Our target is a histidine triad protein from Spiroplasma. The site we are looking at combines a helix near its N-terminus with neighbouring loops, offering both hydrophobic and charged side chains.

Here is the target: MENCIFCKIINKEIPSKVIYENEFTIAFLDVFPNSDGHCLVIPKKHFENFELTDDQYAFEVLKTKKEVIKILRNKLPVEPTGFNYISNQGEQAFQTVFHYHEHIIPKYVKEEGYTFVIKKDEAKMTDLEKLHQLFK

And here is our starting binder, an antibody Fv: VH: QVQLVQSGAEVKKPGASVKVSCKASGYTFTAYNLNWMRQAPGQGLEWMGWINPMYDYATYADKFQGRVTFTLDTSISTAYMELSRLRSDDTAVYYCARANGRYDYLGYWGQGTLVTVSS VL: DVVMTQSPLSLPVTLGQPASISCRSSQSLQDYYGNTRLHWYLQKPGQSPQLLIYLVSNRFSGVPDRFSGSGSGTDFTLKISRVEAEDVGVYYCMQTLKEPYTFGQGTKLEIK

Modelled complex:
Amino acid sequence: MENCIFCKIINKEIPSKVIYENEFTIAFLDVFPNSDGHCLVIPKKHFENFELTDDQYAFEVLKTKKEVIKILRNKLPVEPTGFNYISNQGEQAFQTVFHYHEHIIPKYVKEEGYTFVIKKDEAKMTDLEKLHQLFK
Amino acid sequence: QVQLVQSGAEVKKPGASVKVSCKASGYTFTAYNLNWMRQAPGQGLEWMGWINPMYDYATYADKFQGRVTFTLDTSISTAYMELSRLRSDDTAVYYCARANGRYDYLGYWGQGTLVTVSS
Amino acid sequence: DVVMTQSPLSLPVTLGQPASISCRSSQSLQDYYGNTRLHWYLQKPGQSPQLLIYLVSNRFSGVPDRFSGSGSGTDFTLKISRVEAEDVGVYYCMQTLKEPYTFGQGTKLEIK
Repeated sequence: MENCIFCKIINKEIPSKVIYENEFTIAFLDVFPNSDGHCLVIPKKHFENFELTDDQYAFEVLKTKKEVIKILRNKLPVEPTGFNYISNQGEQAFQTVFHYHEHIIPKYVKEEGYTFVIKKDEAKMTDLEKLHQLFK
Repeated sequence: QVQLVQSGAEVKKPGASVKVSCKASGYTFTAYNLNWMRQAPGQGLEWMGWINPMYDYATYADKFQGRVTFTLDTSISTAYMELSRLRSDDTAVYYCARANGRYDYLGYWGQGTLVTVSS
Repeated sequence: DVVMTQSPLSLPVTLGQPASISCRSSQSLQDYYGNTRLHWYLQKPGQSPQLLIYLVSNRFSGVPDRFSGSGSGTDFTLKISRVEAEDVGVYYCMQTLKEPYTFGQGTKLEIK
């Protein structure tokens, strides 16, 4: 995709800090990391989001995530105690680059790095049993 | 509310350079491309290129390649356009605008910066 | 480069009457996912351009419903159902399929 910044990374038009690459996927460090080792795993073909990604490429992304975790545990000077895996889909869900990507965000201590705030309006939420009935 | 505020009007002599600033507010600066356009007096709009603030990557229309440079200061959410070896036909109002990240339509524009090149 | 051709270049209109502006591209503006990368802007006298319509037919936030866009392939139309005094200015179509992004020459809408 000519105007996609991640497609330009795949084509080596933009330098990136690659940590793993195979025929179907590439993984590189995030340029605005939440923690040491924060990286992105993307398919080498343009798909706008997870939902639109061909199964073959989605499966390869999952395989690459497992390889990257091994690399991160082996290479980082402090071993992560956990990870957050995030893929945002849609502008309202904070997607800003419309090429499917999976964040791998190492955690070292609970209070630092990636955190989130949940804003819930219980008055707007449907009764759980009523909601479940929609799937029957 | 997205806002783009540009630097003030400039008067330059042929052969000089000009640097126009565009300060962004109301959104995550690194998440969207900024585009630059110009409009000569009484003429239409002309696209000059865009810059991606996340990767500091710029592309330029062929007409301007070699004379224009886009730069950033992300610490103050500001983009710059520098046009060198100015000629009288570079007299124009220069605009920055924020692209939609998916389809690149330009929903938010700066107020424009008049650059006058005269001897 | 993709050439964008507008007609008419000058459009005098009586208040309250409809107006129609044509834009033609030198090639299809449809992308791989089927989106047509054609947008419309209005530049009122002394102002910066403002987005009216994106992706052929979608009104941008705050744009009155008297503005509508249509078209496909290489032929596009902006319509104003009832022209108001505030609609005076120069209208531009723009494509964002291929770099360099290009604008039409502009259509100057004036009140008779």

H: and L: mark the antibody's heavy and light chains, each numbered sequentially; residues without a prefix belong to the target. Every structure and outcome comes from a computational model, with nothing measured at the bench. We compare each variant with the incumbent, the best design so far.

## Leucine at H:55

We begin in CDR-H2, with leucine in place of H:Tyr55. The tyrosine lies against a hydrophobic patch formed by Ile5, Phe6, Ile9, Ile14 and Val31.

Computed binding goes down sharply, and the model cannot place the antibody reliably. Hydrophobic character alone appears insufficient here.

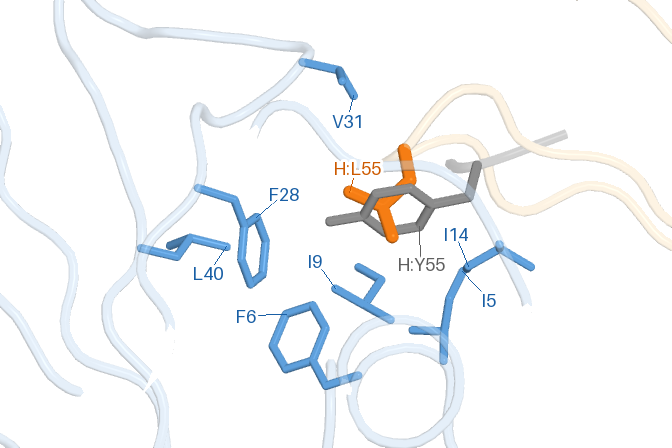
Leucine (orange) in place of H:Tyr55 (gray), with target residues in blue, including Ile5, Phe6 and Val31. Here and below, any dashes link polar atoms that lie close in one sampled model; the description keeps to bonds found in a majority of the models.

## Glutamine at L:32

Over in CDR-L1, we try glutamine in place of L:Tyr32, which only grazes Lys45.

This variant is more likely to bind, by the model, and becomes the incumbent. The glutamine brushes Met1 and His46. Perhaps a slimmer polar group suits this edge, though such faint contacts explain little.

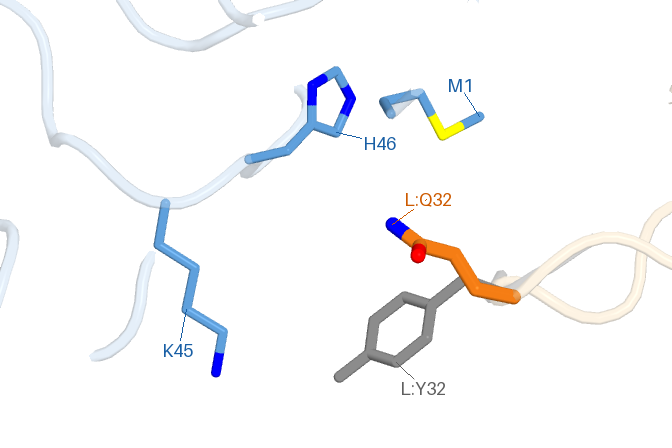
Glutamine in place of L:Tyr32, near Met1, Lys45 and His46.

## Threonine at H:55

Now consider threonine in place of H:Tyr55, the ring on the patch around Ile5 and Val31.

The swap is predicted to be strongly deleterious, and no dependable pose emerges. A short, branched side chain probably cannot span the surface that tyrosine covers.

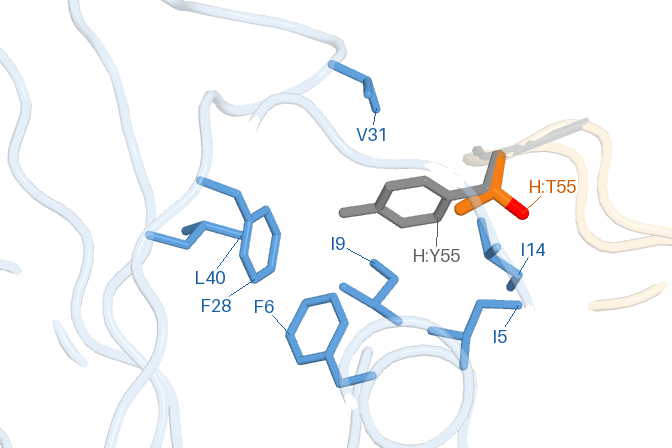
Threonine in place of H:Tyr55, overlaid on the earlier pose beside Ile5, Ile9 and Val31.

## Glutamate at L:98

In CDR-L3, glutamate in place of L:Lys98 reverses a charge. The lysine makes glancing contact with Glu2.

Computed binding is essentially unchanged, so the incumbent stays. The glutamate finds no lasting partner, suggesting that this position is too peripheral for its charge to matter much.

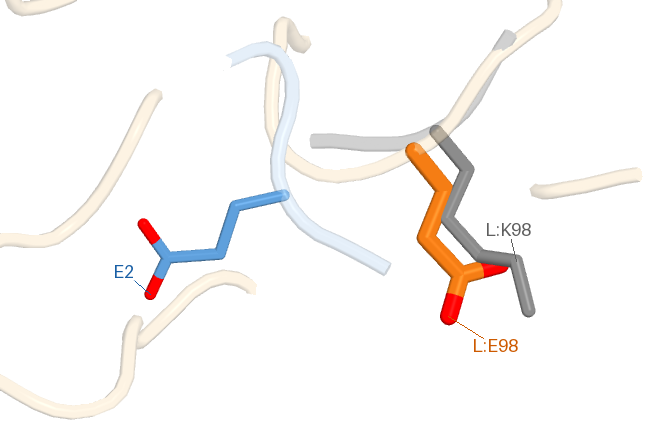
Glutamate in place of L:Lys98, shown with Glu2.

## Isoleucine at H:57

Next comes isoleucine in place of H:Tyr57, a CDR-H2 residue resting on Ile5, Lys8 and Ile14.

By the model, this variant is far less likely to bind, and its placement is uncertain. A flat ring may cover those side chains in a way that branched isoleucine cannot.

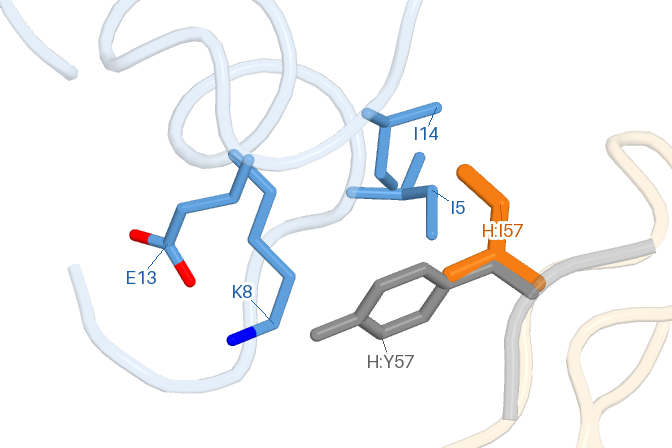
Isoleucine in place of H:Tyr57, superimposed on the earlier pose with Ile5, Lys8 and Ile14.

## Phenylalanine at H:55

What about phenylalanine in place of H:Tyr55? The side chain facing Phe6 and its hydrophobic neighbours keeps its ring and gives up its hydroxyl.

Computed binding falls steeply, leaving no trustworthy pose. That points to the hydroxyl, although the modelled contacts show no hydrogen bond to explain why.

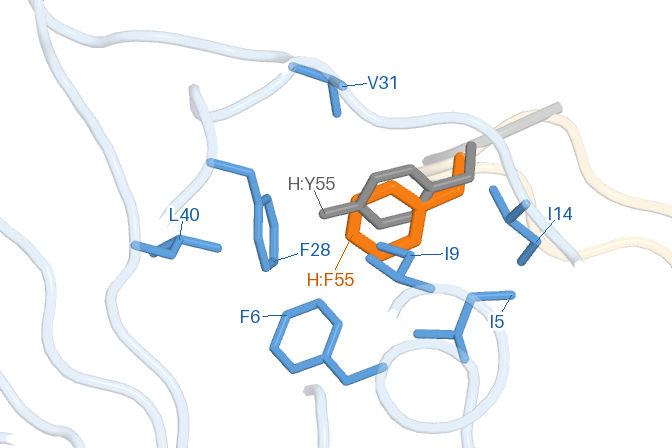
Phenylalanine in place of H:Tyr55, laid onto the earlier pose near Ile5, Phe6 and Ile14.

## Tryptophan at H:52

Staying in CDR-H2, we put tryptophan in place of H:Asn52, which sits against Ile5.

The prediction is severely deleterious, with no convincing arrangement of the complex. There may simply be too little room for an indole beside the target's helix.

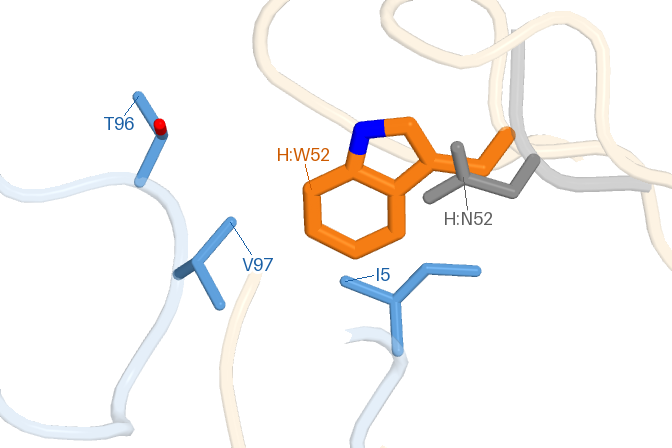
Tryptophan in place of H:Asn52, with Ile5, Thr96 and Val97.

## Glutamate at L:32

Here we have glutamate in place of L:Gln32, the residue lightly touching Met1 and His46.

This swap is predicted to be neutral, and we keep glutamine. Glutamate settles more firmly against Met1, but the position seems to accept this shape with or without a charge.

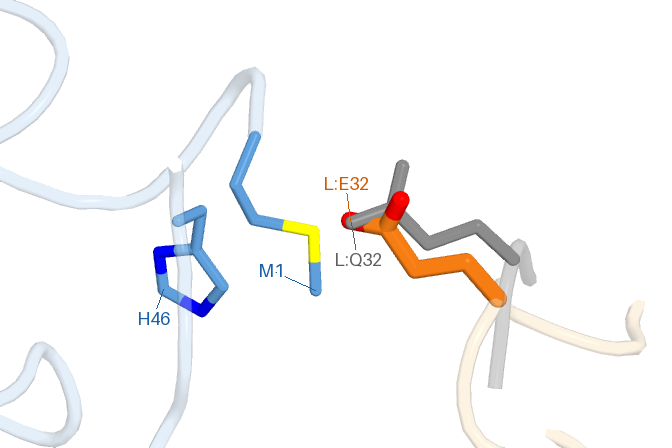
Glutamate in place of L:Gln32, beside Met1 and His46.

## Alanine at H:57

Alanine in place of H:Tyr57 leaves a methyl group where the ring meets Ile5, Lys8 and Ile14.

Computed binding drops a long way, and the model settles on no clear pose. Taken with isoleucine, this suggests that tyrosine's reach and broad face matter.

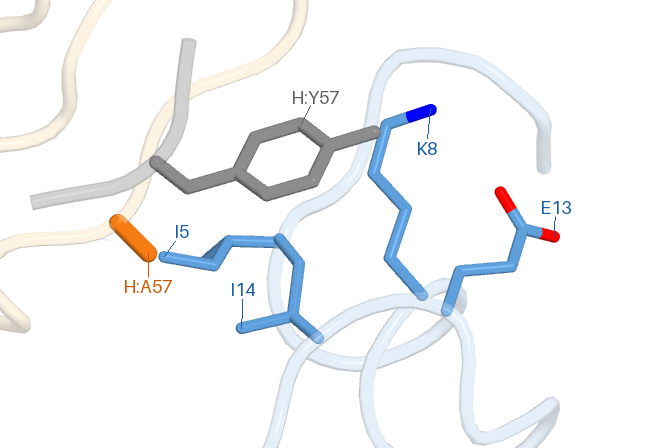
Alanine in place of H:Tyr57, with Ile5, Lys8, Glu13 and Ile14.

## Arginine at H:55

Take arginine in place of H:Tyr55, a long, positive side chain where tyrosine contacts the cluster around Ile9 and Ile14.

The model rates it much less likely to bind and offers no reliable contacts. Burying a flexible, charged group among hydrocarbons is presumably costly.

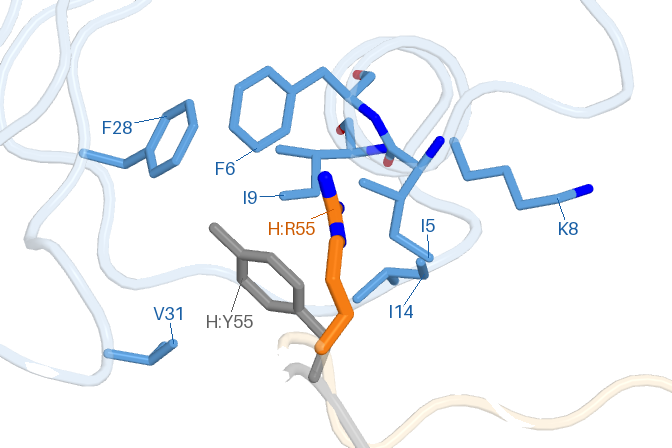
Arginine in place of H:Tyr55, set onto the earlier pose with Lys8, Ile9 and Ile14.

## Alanine at H:55

With alanine in place of H:Tyr55, we trim away the ring that meets Ile5, Phe6 and their neighbours.

A large loss in computed binding follows, and the pose becomes doubtful. A methyl group likely leaves most of the patch uncovered.

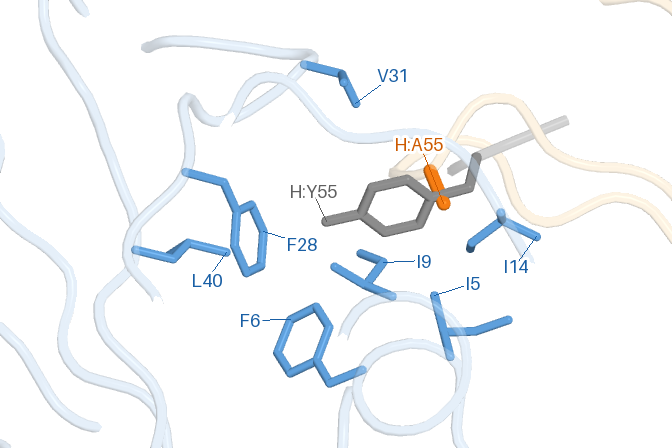
Alanine in place of H:Tyr55, near Ile5, Phe6 and Ile9.

## Proline at H:101

We move to CDR-H3 for proline in place of H:Gly101. The glycine scarcely reaches Phe98.

Computed binding goes up, and proline joins L:Gln32 in the new incumbent. Its ring nestles against Thr96 and Phe98. The added nonpolar contact probably helps, and a stiffer loop may contribute too.

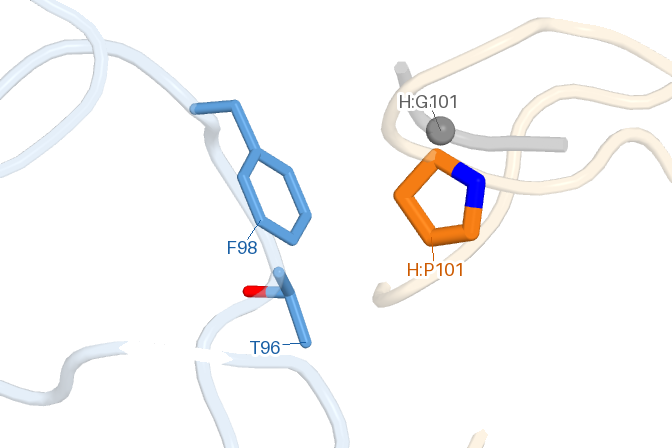
Proline in place of H:Gly101, beside Thr96 and Phe98.

## Threonine at H:50

Back in CDR-H2, we try threonine in place of H:Trp50, which leans on Lys8 in the incumbent.

The predicted effect is neutral, so tryptophan stays. Threonine makes no consistent contact with the target, implying that the indole contributes little despite its size.

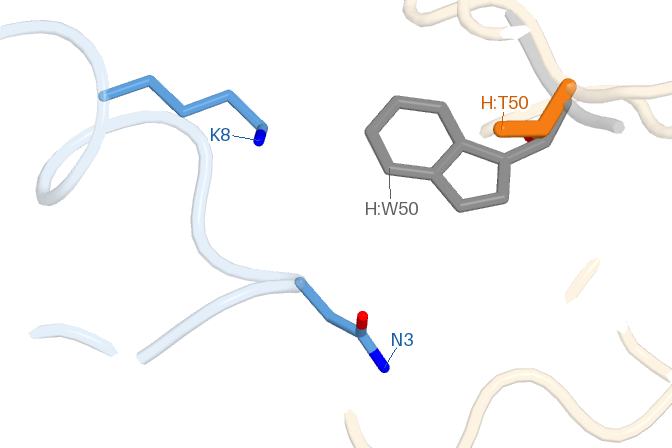
Threonine in place of H:Trp50, shown with Asn3 and Lys8.

## Aspartate at H:55

Aspartate in place of H:Tyr55 puts a short acid where the ring touches the helix, Ile14 and Val31.

The model finds this swap heavily deleterious and yields no credible pose. Aspartate probably both forfeits the packing and resists shedding water against a nonpolar surface.

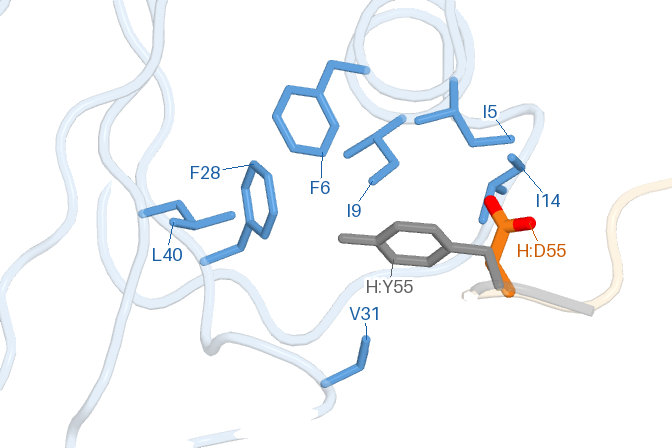
Aspartate in place of H:Tyr55, mapped onto the earlier pose with Phe6, Ile14 and Val31.

## Histidine at H:30

In CDR-H1, we put histidine in place of H:Thr30, which rests against Phe32.

The swap is predicted to be beneficial, and we carry it forward. Histidine has the same partner, Phe32. Its ring may pair better with an aromatic neighbour, though the contacts alone do not establish that.

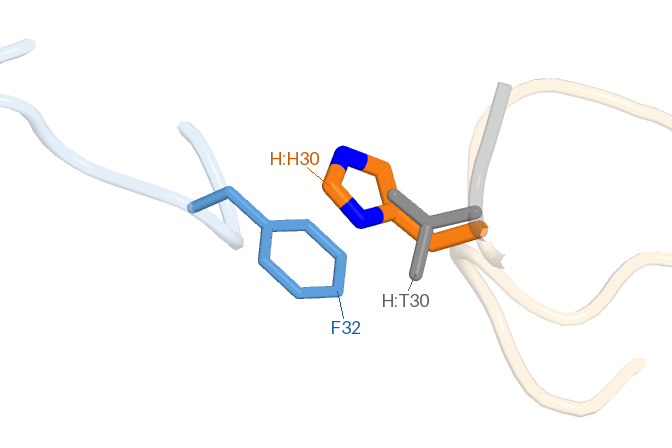
Histidine in place of H:Thr30, next to Phe32.

## What this target wants

Our best design combines L:Gln32, H:Pro101 and H:His30. By the model, it is far more likely to bind than the start, although confidence in its interface is moderate.

Here is its sequence: VH: QVQLVQSGAEVKKPGASVKVSCKASGYTFHAYNLNWMRQAPGQGLEWMGWINPMYDYATYADKFQGRVTFTLDTSISTAYMELSRLRSDDTAVYYCARANPRYDYLGYWGQGTLVTVSS VL: DVVMTQSPLSLPVTLGQPASISCRSSQSLQDQYGNTRLHWYLQKPGQSPQLLIYLVSNRFSGVPDRFSGSGSGTDFTLKISRVEAEDVGVYYCMQTLKEPYTFGQGTKLEIK

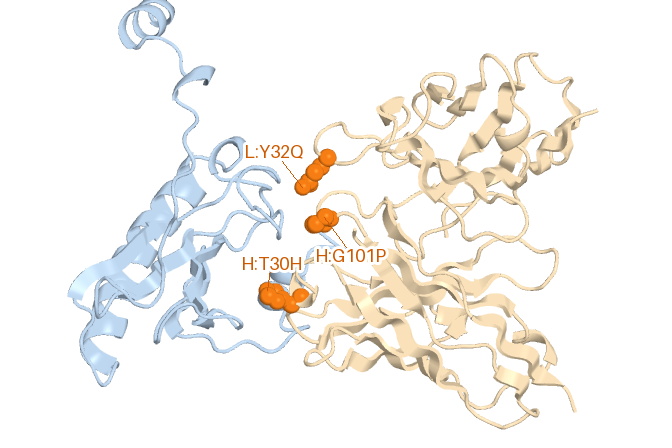
The whole final complex, with the target pale blue, the binder pale orange, and side chains that differ from the start as orange spheres.

Above all, the predictions favor tyrosine at H:55, on the hydrophobic patch, and at H:57, across Ile5, Lys8 and Ile14. They also favor a compact residue at H:52, proline at H:101 against Phe98, histidine at H:30 against Phe32, and glutamine or glutamate at L:32. Positions H:50 and L:98 appear more forgiving.

Around that core, H:Arg102 forms a modelled salt bridge with Glu48, H:Asp104 and L:Tyr101 hydrogen-bond to Asn3, and L:Tyr33 hydrogen-bonds to the backbone of His46, though no variant tests these.

What the predictions tell us to avoid is tryptophan's bulk at H:52, smaller aliphatic residues at H:57, and every replacement tried at H:55, even one as close as phenylalanine.